The starting design is an 80-residue helical minibinder that rests two helices and its C-terminal tail against the phosphohistidine phosphatase SixA from Litorivicinus lipolyticus. Nothing here is measured: all structures and effects on binding are computed.

Target sequence: MIVLIRHGHAEPGGPDAQRALSDSGRAEVMATAGWLDGLNLDKPRWFSSPYLRAQQTARLLGGVPELVRQVTPDTASSDAEKALSARYAGDTIVCFHQPLLASLVFRWTGDAVAVPTGAGFCLSGDLLAPGWMTLQDTFAP

Starting binder: NKKAKRLLKQLEYNYDFAGLEDVFEEIREEENITAKEAYEEILEALEKEEKKPSKNPELQRRIDKFRKFIELQMEEDEDW

Predicted starting complex, target first:
Amino acid sequence: MIVLIRHGHAEPGGPDAQRALSDSGRAEVMATAGWLDGLNLDKPRWFSSPYLRAQQTARLLGGVPELVRQVTPDTASSDAEKALSARYAGDTIVCFHQPLLASLVFRWTGDAVAVPTGAGFCLSGDLLAPGWMTLQDTFAP
Amino acid sequence: NKKAKRLLKQLEYNYDFAGLEDVFEEIREEENITAKEAYEEILEALEKEEKKPSKNPELQRRIDKFRKFIELQMEEDEDW
Repeated sequence: MIVLIRHGHAEPGGPDAQRALSDSGRAEVMATAGWLDGLNLDKPRWFSSPYLRAQQTARLLGGVPELVRQVTPDTASSDAEKALSARYAGDTIVCFHQPLLASLVFRWTGDAVAVPTGAGFCLSGDLLAPGWMTLQDTFAP
Repeated sequence: NKKAKRLLKQLEYNYDFAGLEDVFEEIREEENITAKEAYEEILEALEKEEKKPSKNPELQRRIDKFRKFIELQMEEDEDW
């Protein structure tokens, strides 16, 4: 299974890649952690974008993420799919951004989803490709 | 217009969002506009198609899905 998670709300200002989670963003992520625990993933691999807010989200969820440069907000969905496909082996968690998250869900499953900060999306399937994935569960903190 | 016809062909023949992404990028490049502006053009084109007499129900379902996706993207906060 692959779980796609949008980072929690982040403080405005400063360099964008260095914006940190706000207090409300941390609370969002803690709620998502409860949902994620209930999925009973088997030793998941953790990934995030290099943006601080995504890394902080993964760490609050209990993971130590490996950084993936190809899951930034401005990454084309085909490039993100390629990068994630090379890494998808067993249960996988990815903390990253809109608009890319909604685009990948739509691309792979045909589902149009709202993605508030901290939201999580659990997908099943063997290949990260159109028509091969199914949206199993969602959470909005 | 020519872009709307390409979009509708992708929706009619493919479930695959990748072909729709190509049309979206062509609109952005050709008109040198933002993603939001391109989404607005696509919504306008979809509205014109929906006003036509009854057509393929599967095409209508795919139009509904794609419109919903675009509307959700346009309504989203910008805290990416």

Binder Phe17, on helix 2, and Phe66 and Phe69, on helix 4, gather around target Phe106. Helix 4 continues along the target loop from Ala112 to Ala114, and the acidic tail reaches target Arg6 and Arg19. This design is the first running best.

## Round 1: K68P/Q73E

On helix 4, binder Lys68 lies against target Ala112, while Gln73 only grazes target Gln98, Pro99, Ala102 and Val113. Modeling suggests that, upon K68P/Q73E, the binder loses much of its affinity. No reliable pose emerges, and the pair is dropped. Proline probably disrupts the helix, though the glutamate may contribute too.

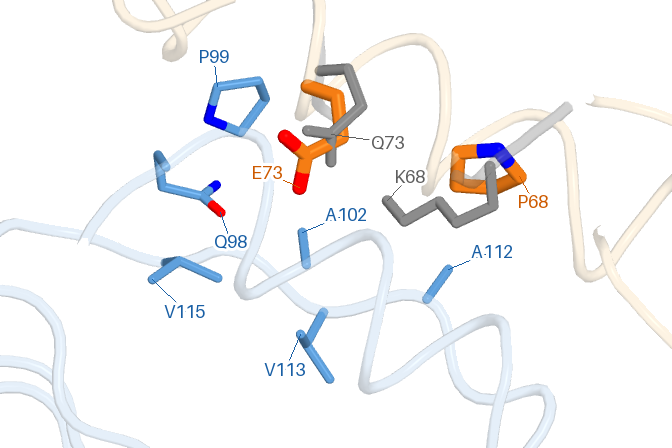
K68P/Q73E laid onto the earlier pose near target Gln98, Pro99 and Ala112, with old side chains gray, new ones orange and target residues blue. Only one of the repeated predictions is pictured each time, with dashes for its possible hydrogen bonds; the text follows the consensus of the predictions, so the two can differ.

## Round 2: F69Y

Binder Phe69, on helix 4, sits against target Ala102, Ser103 and Phe106. In the prediction, F69Y seems not to matter for binding. Tyrosine keeps the same neighbors, and binder Glu21 gains a hydrogen bond to target Ser103. The ring common to both residues likely does the work. Phe69 stays.

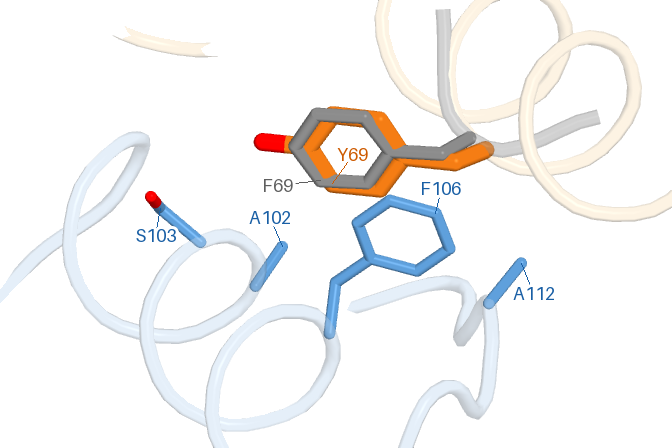
F69Y beside target Ala102, Ser103 and Phe106.

## Round 3: Q73A

This substitution trims binder Gln73, which brushes the target around Gln98 and Val113. In the presence of Q73A, predicted binding appears diminished. The model cannot place the variant with confidence, and such faint original contacts do not explain the loss. Gln73 is kept.

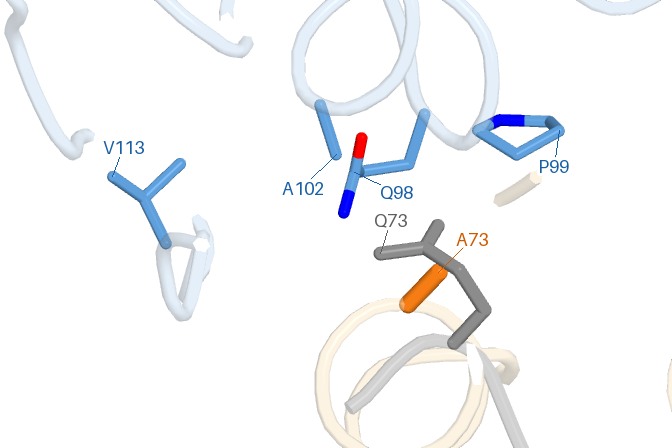
Q73A with target Gln98, Pro99, Ala102 and Val113.

## Round 4: F66E

Binder Phe66 leans from helix 4 onto target Phe106. Should F66E be made, recognition of the target is expected to deteriorate. There is no dependable pose to inspect, but a carboxylate is plausibly a poor replacement for a ring in an aromatic cluster. The running best stands.

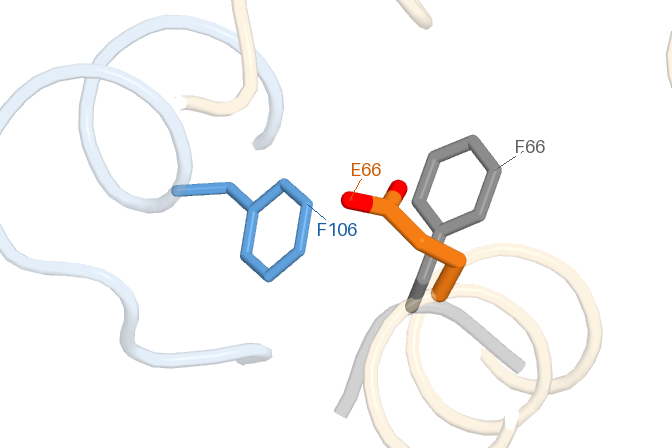
F66E next to target Phe106.

## Round 5: L72W

Binder Leu72, on helix 4, covers target Ala112, Val113 and Ala114. Modeling suggests that, upon L72W, affinity falls sharply. The binder's placement becomes uncertain, perhaps because an indole is too bulky where the helix meets this loop. Leu72 remains.

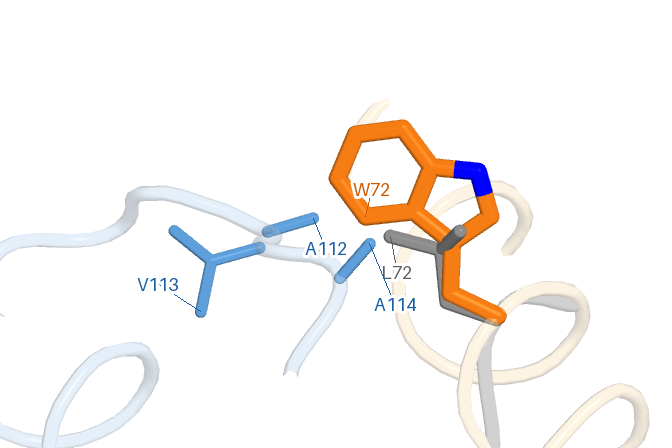
L72W at target Ala112, Val113 and Ala114.

## Round 6: W80I

The binder's terminal Trp80 contacts target Pro73, Gln98 and Pro99, and its backbone hydrogen bonds to target His7, Arg53 and His97. As modeled, W80I seems to make little difference to binding. Isoleucine retains only target Arg53, Pro73 and Gln98, and binder Asp77 loses its salt bridge to target Arg6. These lost tail contacts apparently count for little. The substitution is not adopted.

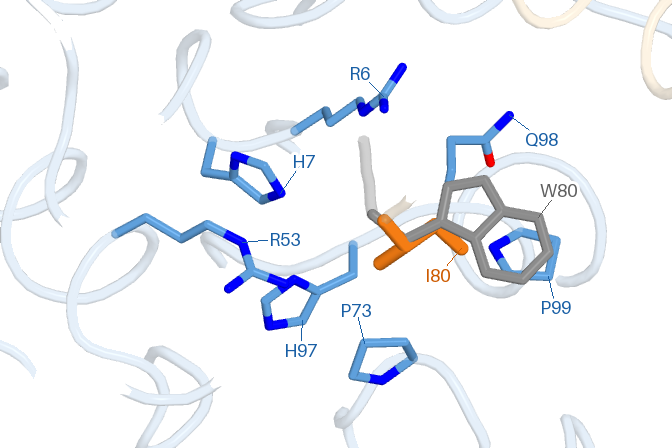
W80I among target Arg53, Pro73, Gln98 and their neighbors.

## Round 7: E21L

Binder Glu21, on helix 2, hydrogen bonds to target Ser77 and forms a salt bridge with target Arg107. With E21L present, computed binding appears greatly enhanced.

Leucine settles against target Ser103, Phe106 and Arg107. Binder Asp22 takes over the salt bridge, binder Ala18 meets the same arginine, and binder Glu25 reaches target Ala76, while Trp80 in the tail leaves target Pro73. The likely gain is a larger nonpolar patch around target Phe106 with charge pairing preserved at its edge. E21L becomes the running best.

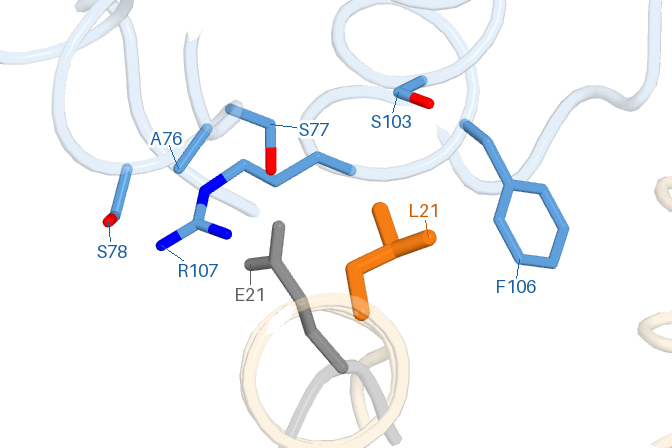
E21L with target Ser77, Ser103, Phe106 and Arg107.

## Round 8: F17L/D22S

On helix 2, binder Phe17 touches target Phe106 and Gly110, and binder Asp22 pairs with target Arg107. Should F17L/D22S be made, recognition is predicted to weaken. Leucine keeps both neighbors, but serine finds no lasting partner, and binder Asp16 slips off target Pro130. The missing salt bridge is a reasonable suspect, although this round cannot separate the two substitutions. Neither is kept.

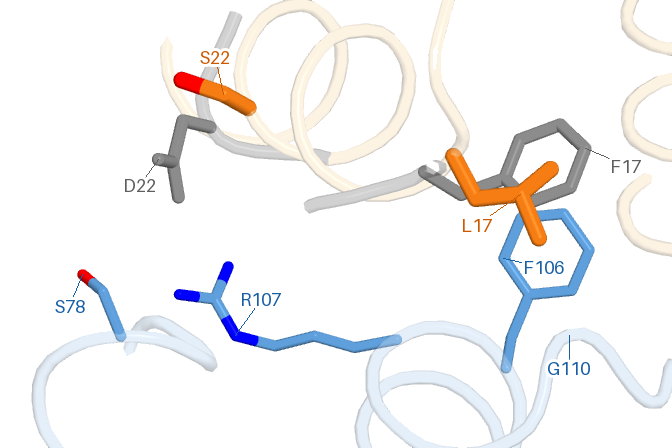
F17L/D22S near target Phe106, Arg107 and Gly110.

## Round 9: D22R

This substitution reverses the charge of binder Asp22, the partner of target Arg107. Modeling suggests that, upon D22R, the binder loses affinity. The new arginine makes no stable target contact, though binder Phe69 picks up target Ala112. Together with round 8, this points to a preference for an acid opposite the target's arginine. Asp22 stays.

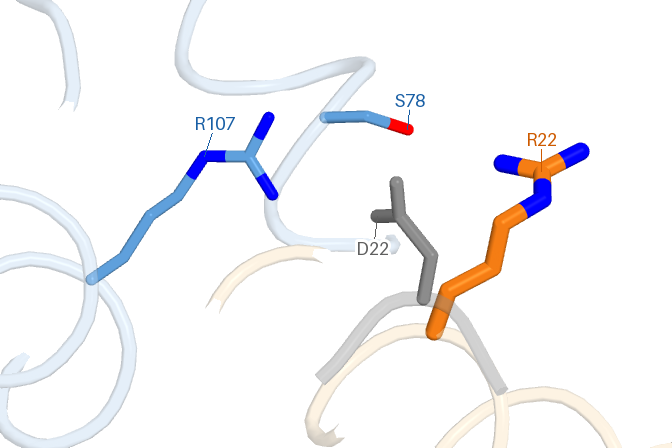
D22R with target Ser78 and Arg107.

## Round 10: E25I/L72A

Binder Glu25, on helix 2, rests on target Ala76 and Ser77, hydrogen bonding to the serine's backbone and side chain. Binder Leu72 contacts target Ala112 and Val113. By computation, E25I/L72A seems to hurt binding badly. No trustworthy pose results. Isoleucine cannot supply those hydrogen bonds and alanine offers much less nonpolar surface, so either could be responsible. The pair is discarded.

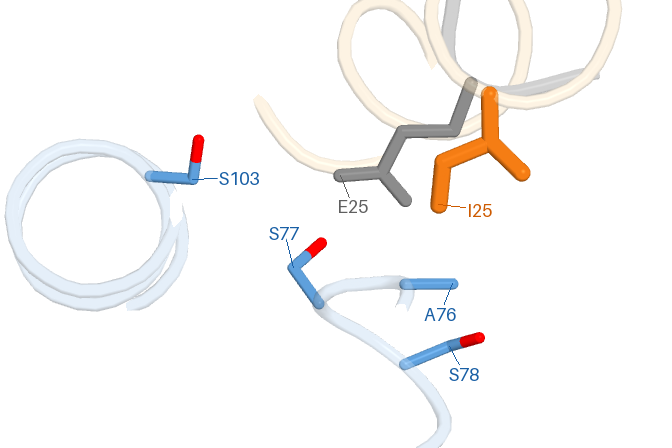
E25I laid onto the earlier pose, beside target Ala76 and Ser77.

## Round 11: D79S

In the binder's tail, Asp79 forms a salt bridge with target Arg19 and hydrogen bonds through its backbone to target Arg6. In the presence of D79S, modeled binding appears unaffected. The backbone bond survives and the salt bridge goes, suggesting that this charge pair adds little, perhaps because water competes for it. The running best is unchanged.

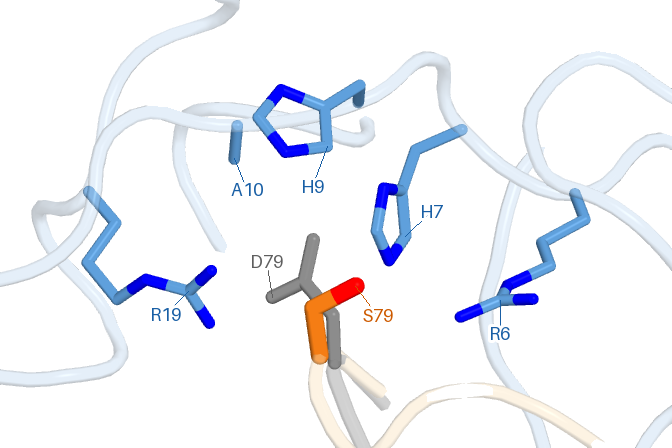
D79S near target Arg6 and Arg19.

## Round 12: F69Y/E76D

Binder Phe69 contacts target Ala102, Ser103 and Phe106. Farther along helix 4, Glu76 hydrogen bonds to target Gln98 and the backbone of target Val115. Should F69Y/E76D be made, recognition is expected to continue essentially unaltered.

Tyrosine adds a hydrogen bond to target Ser103, aspartate trades the old bonds for a salt bridge with target Arg6, and binder Trp80 regains target Pro73. The new polar contacts may merely offset those given up. Neither substitution is carried forward.

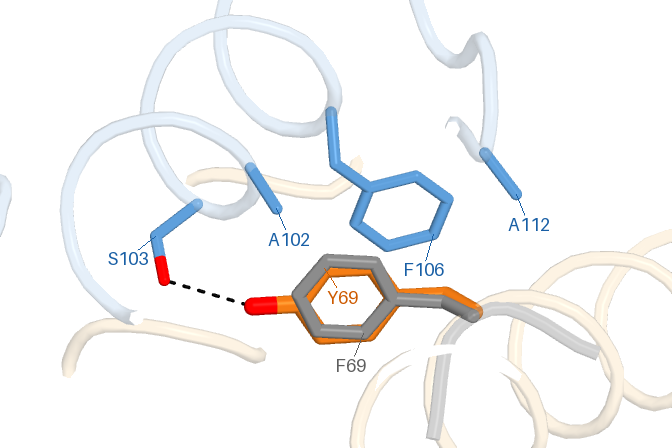
F69Y with target Ala102, Ser103, Phe106 and Ala112.

## Round 13: A18Q

Binder Ala18, on helix 2, lies against target Arg107. Modeling suggests that A18Q costs the binder a great deal of affinity. Glutamine still touches the arginine and even hydrogen bonds to it, so the contacts do not explain the drop. Possibly a small residue lets the helix seat more comfortably. Ala18 is retained.

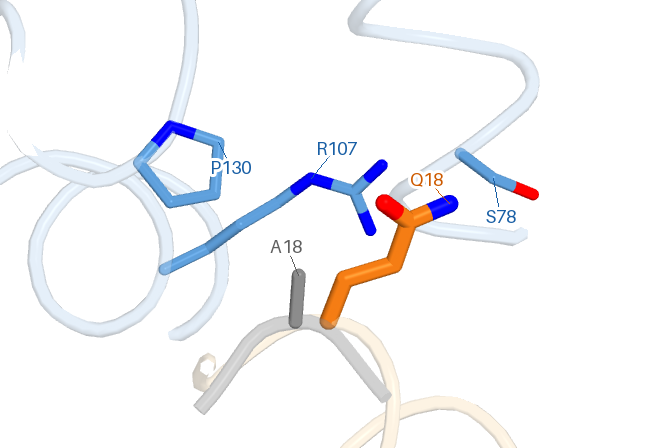
A18Q beside target Ser78, Arg107 and Pro130.

## Round 14: L21N/E25L

Binder Leu21 nestles against target Ser103, Phe106 and Arg107, while binder Glu25 engages target Ala76 and Ser77. In the model, L21N/E25L seems to hurt binding.

Asparagine touches target Ser77 and Ser103 and bonds to the former's backbone, leaving target Phe106 and Arg107. The new leucine lies on target Asp74 and Ala76, and binder Asp22 loses its salt bridge. Helix 2 thus gives up both nonpolar and polar contacts, which probably outweighs the extra packing by binder Phe69 and Trp80. The pair is set aside.

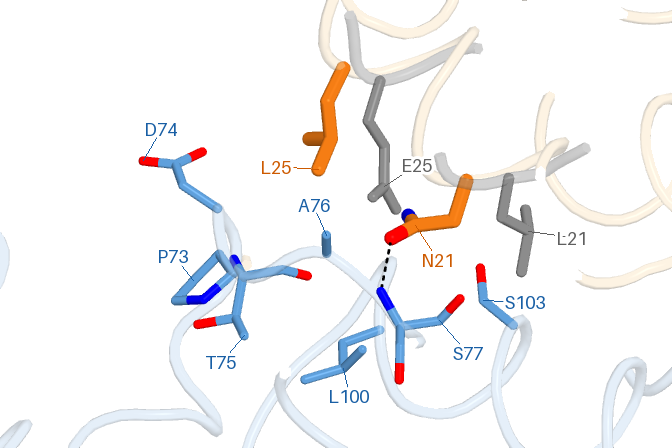
L21N/E25L near target Asp74, Ala76, Ser77 and Ser103, with the old binder laid onto the new pose.

## Round 15: E76Y

Binder Glu76, late in helix 4, hydrogen bonds to target Gln98 and the backbone of target Val115. With E76Y in place, predicted binding appears unaffected. Tyrosine instead lies against target Val115 and Pro116, so the position seems to accept quite different chemistries. The running best still carries only E21L.

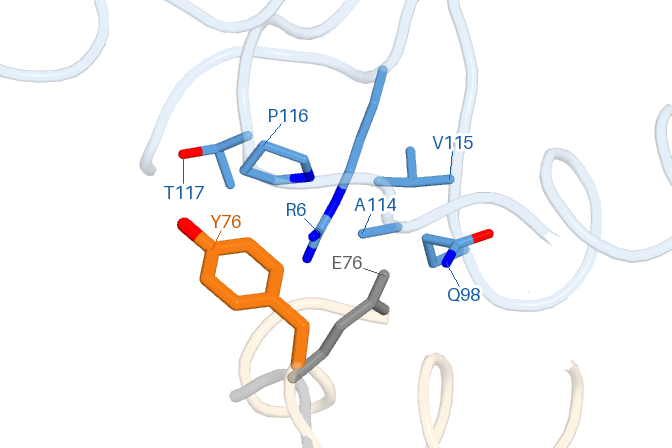
E76Y with target Gln98, Val115 and Pro116.

## Round 16: F17P

Binder Phe17, at the start of helix 2, contacts target Phe106 and Gly110. Should F17P be made, recognition of the target is predicted to improve.

Proline stays on target Phe106, and binder Tyr15 joins it there. Binder Phe69 exchanges target Ser103 for Ala112, and binder Asp16 leaves target Pro130. Proline often suits a helix's first turn, and here it may steady the backbone while making room for the tyrosine. F17P joins E21L in the running best.

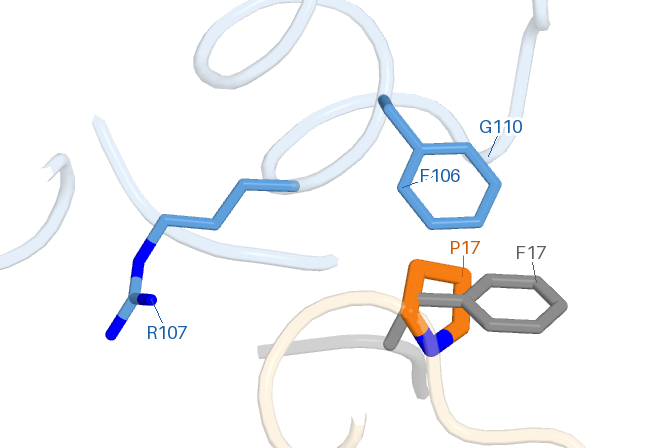
F17P beside target Phe106, Arg107 and Gly110.

## Round 17: P17K/F66M

Binder Pro17 and Phe66 reach target Phe106 from separate helices. Modeling suggests that, upon P17K/F66M, affinity drops steeply. Lysine touches target Phe106 and Gly110, but methionine hardly reaches the ring. Binder Lys65 moves onto that ring, binder Tyr15 leaves it, and the salt bridge from binder Asp22 breaks. Erosion of the aromatic cluster is a likely cause, with neither substitution isolated. Both are rejected.

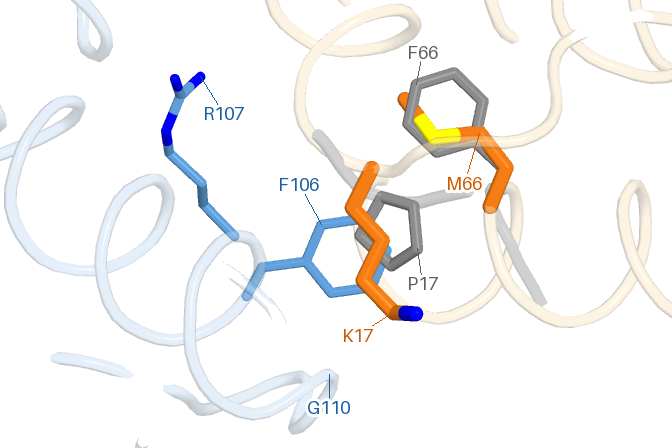
P17K/F66M around target Phe106, Arg107 and Gly110.

## Round 18: E25D/E76T

Binder Glu25 touches target Ala76 and hydrogen bonds to target Ser77. In the running best, binder Glu76 pairs with target Arg6 and bonds to target Gln98 and the Val115 backbone. As computed, E25D/E76T seems to help binding.

Aspartate preserves the hydrogen bonds to target Ser77, threonine swaps the polar network for contact with target Ala114, and the backbone of binder Ala18 now bonds to target Arg107. Shorter side chains may allow a closer fit with less flexibility to lose, though the credit cannot be divided. Both enter the running best.

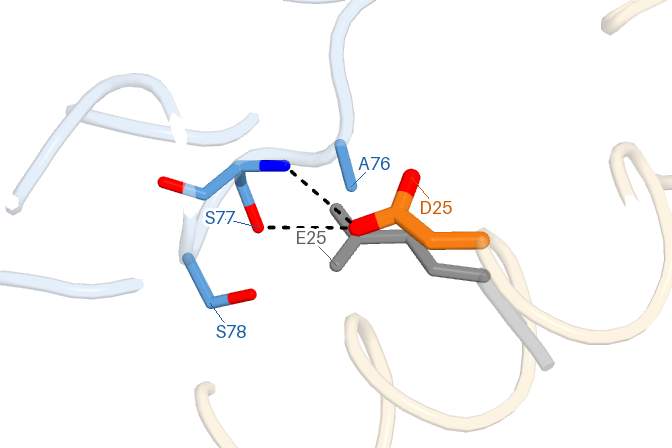
E25D with target Ala76, Ser77 and Ser78.

## Round 19: A35K/Q73E

Binder Ala35, on helix 3, touches target Pro99. Binder Gln73 by now hydrogen bonds to target Gln98 and the backbone of target Val113. In the presence of A35K/Q73E, predicted binding appears diminished.

Lysine bonds to the backbone of target Pro73 and Thr75, while glutamate loses the glutamine's bonds and simply rests on target Pro99. Helix 2 changes contacts too: Ala18 and Asp25 lose hydrogen bonds to the side chains of target Arg107 and Ser77, respectively. Glutamate's lack of an amide donor may matter, or lysine may pull the binder out of position. The pair is not kept.

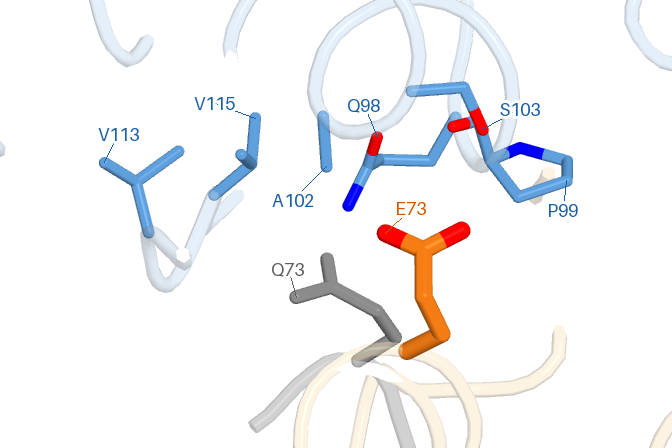
Q73E near target Gln98, Pro99 and Val113.

## The resulting design

The overall best is the round 18 design, F17P/E21L/E25D/E76T, which is predicted to bind far better than the start and has a confidently modeled interface.

Final binder: NKKAKRLLKQLEYNYDPAGLLDVFDEIREEENITAKEAYEEILEALEKEEKKPSKNPELQRRIDKFRKFIELQMETDEDW

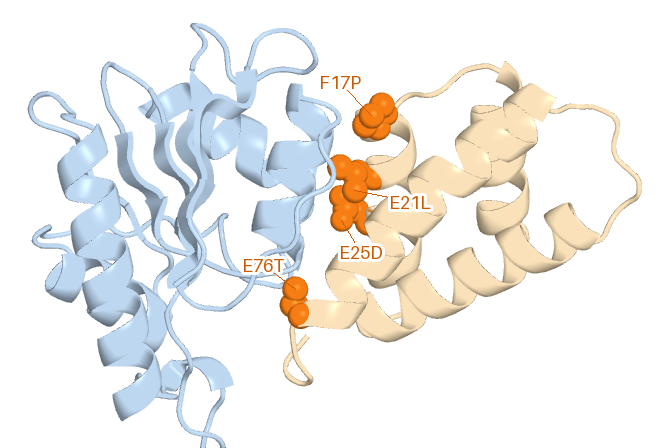
The whole final complex, with the target pale blue, the binder pale orange and side chains that differ from the start as orange spheres.

The predictions favor a nonpolar cluster around target Phe106, built from binder Pro17, Leu21, Phe66 and an aromatic ring at 69. Leucine at 21 brings the largest predicted gain. Around this core they favor a small binder residue at 18 and an acid at 22, both facing target Arg107, and an acid at binder position 25 to accept hydrogen bonds from target Ser77. On helix 4, Leu72 and Gln73 suit the target loop around Val113. Binder Asp25 and Thr76 are supported as improvements only together, while position 76 otherwise tolerates varied side chains, and tail positions 79 and 80 are indifferent to the substitutions tried.

The predictions disfavor an acid at binder position 66, a positive charge at 22, added bulk at 18 or 72, and trimming Gln73 to alanine. Proline within helix 4 and a polar residue at 21 also look best avoided, though the evidence against that proline comes only from a paired substitution.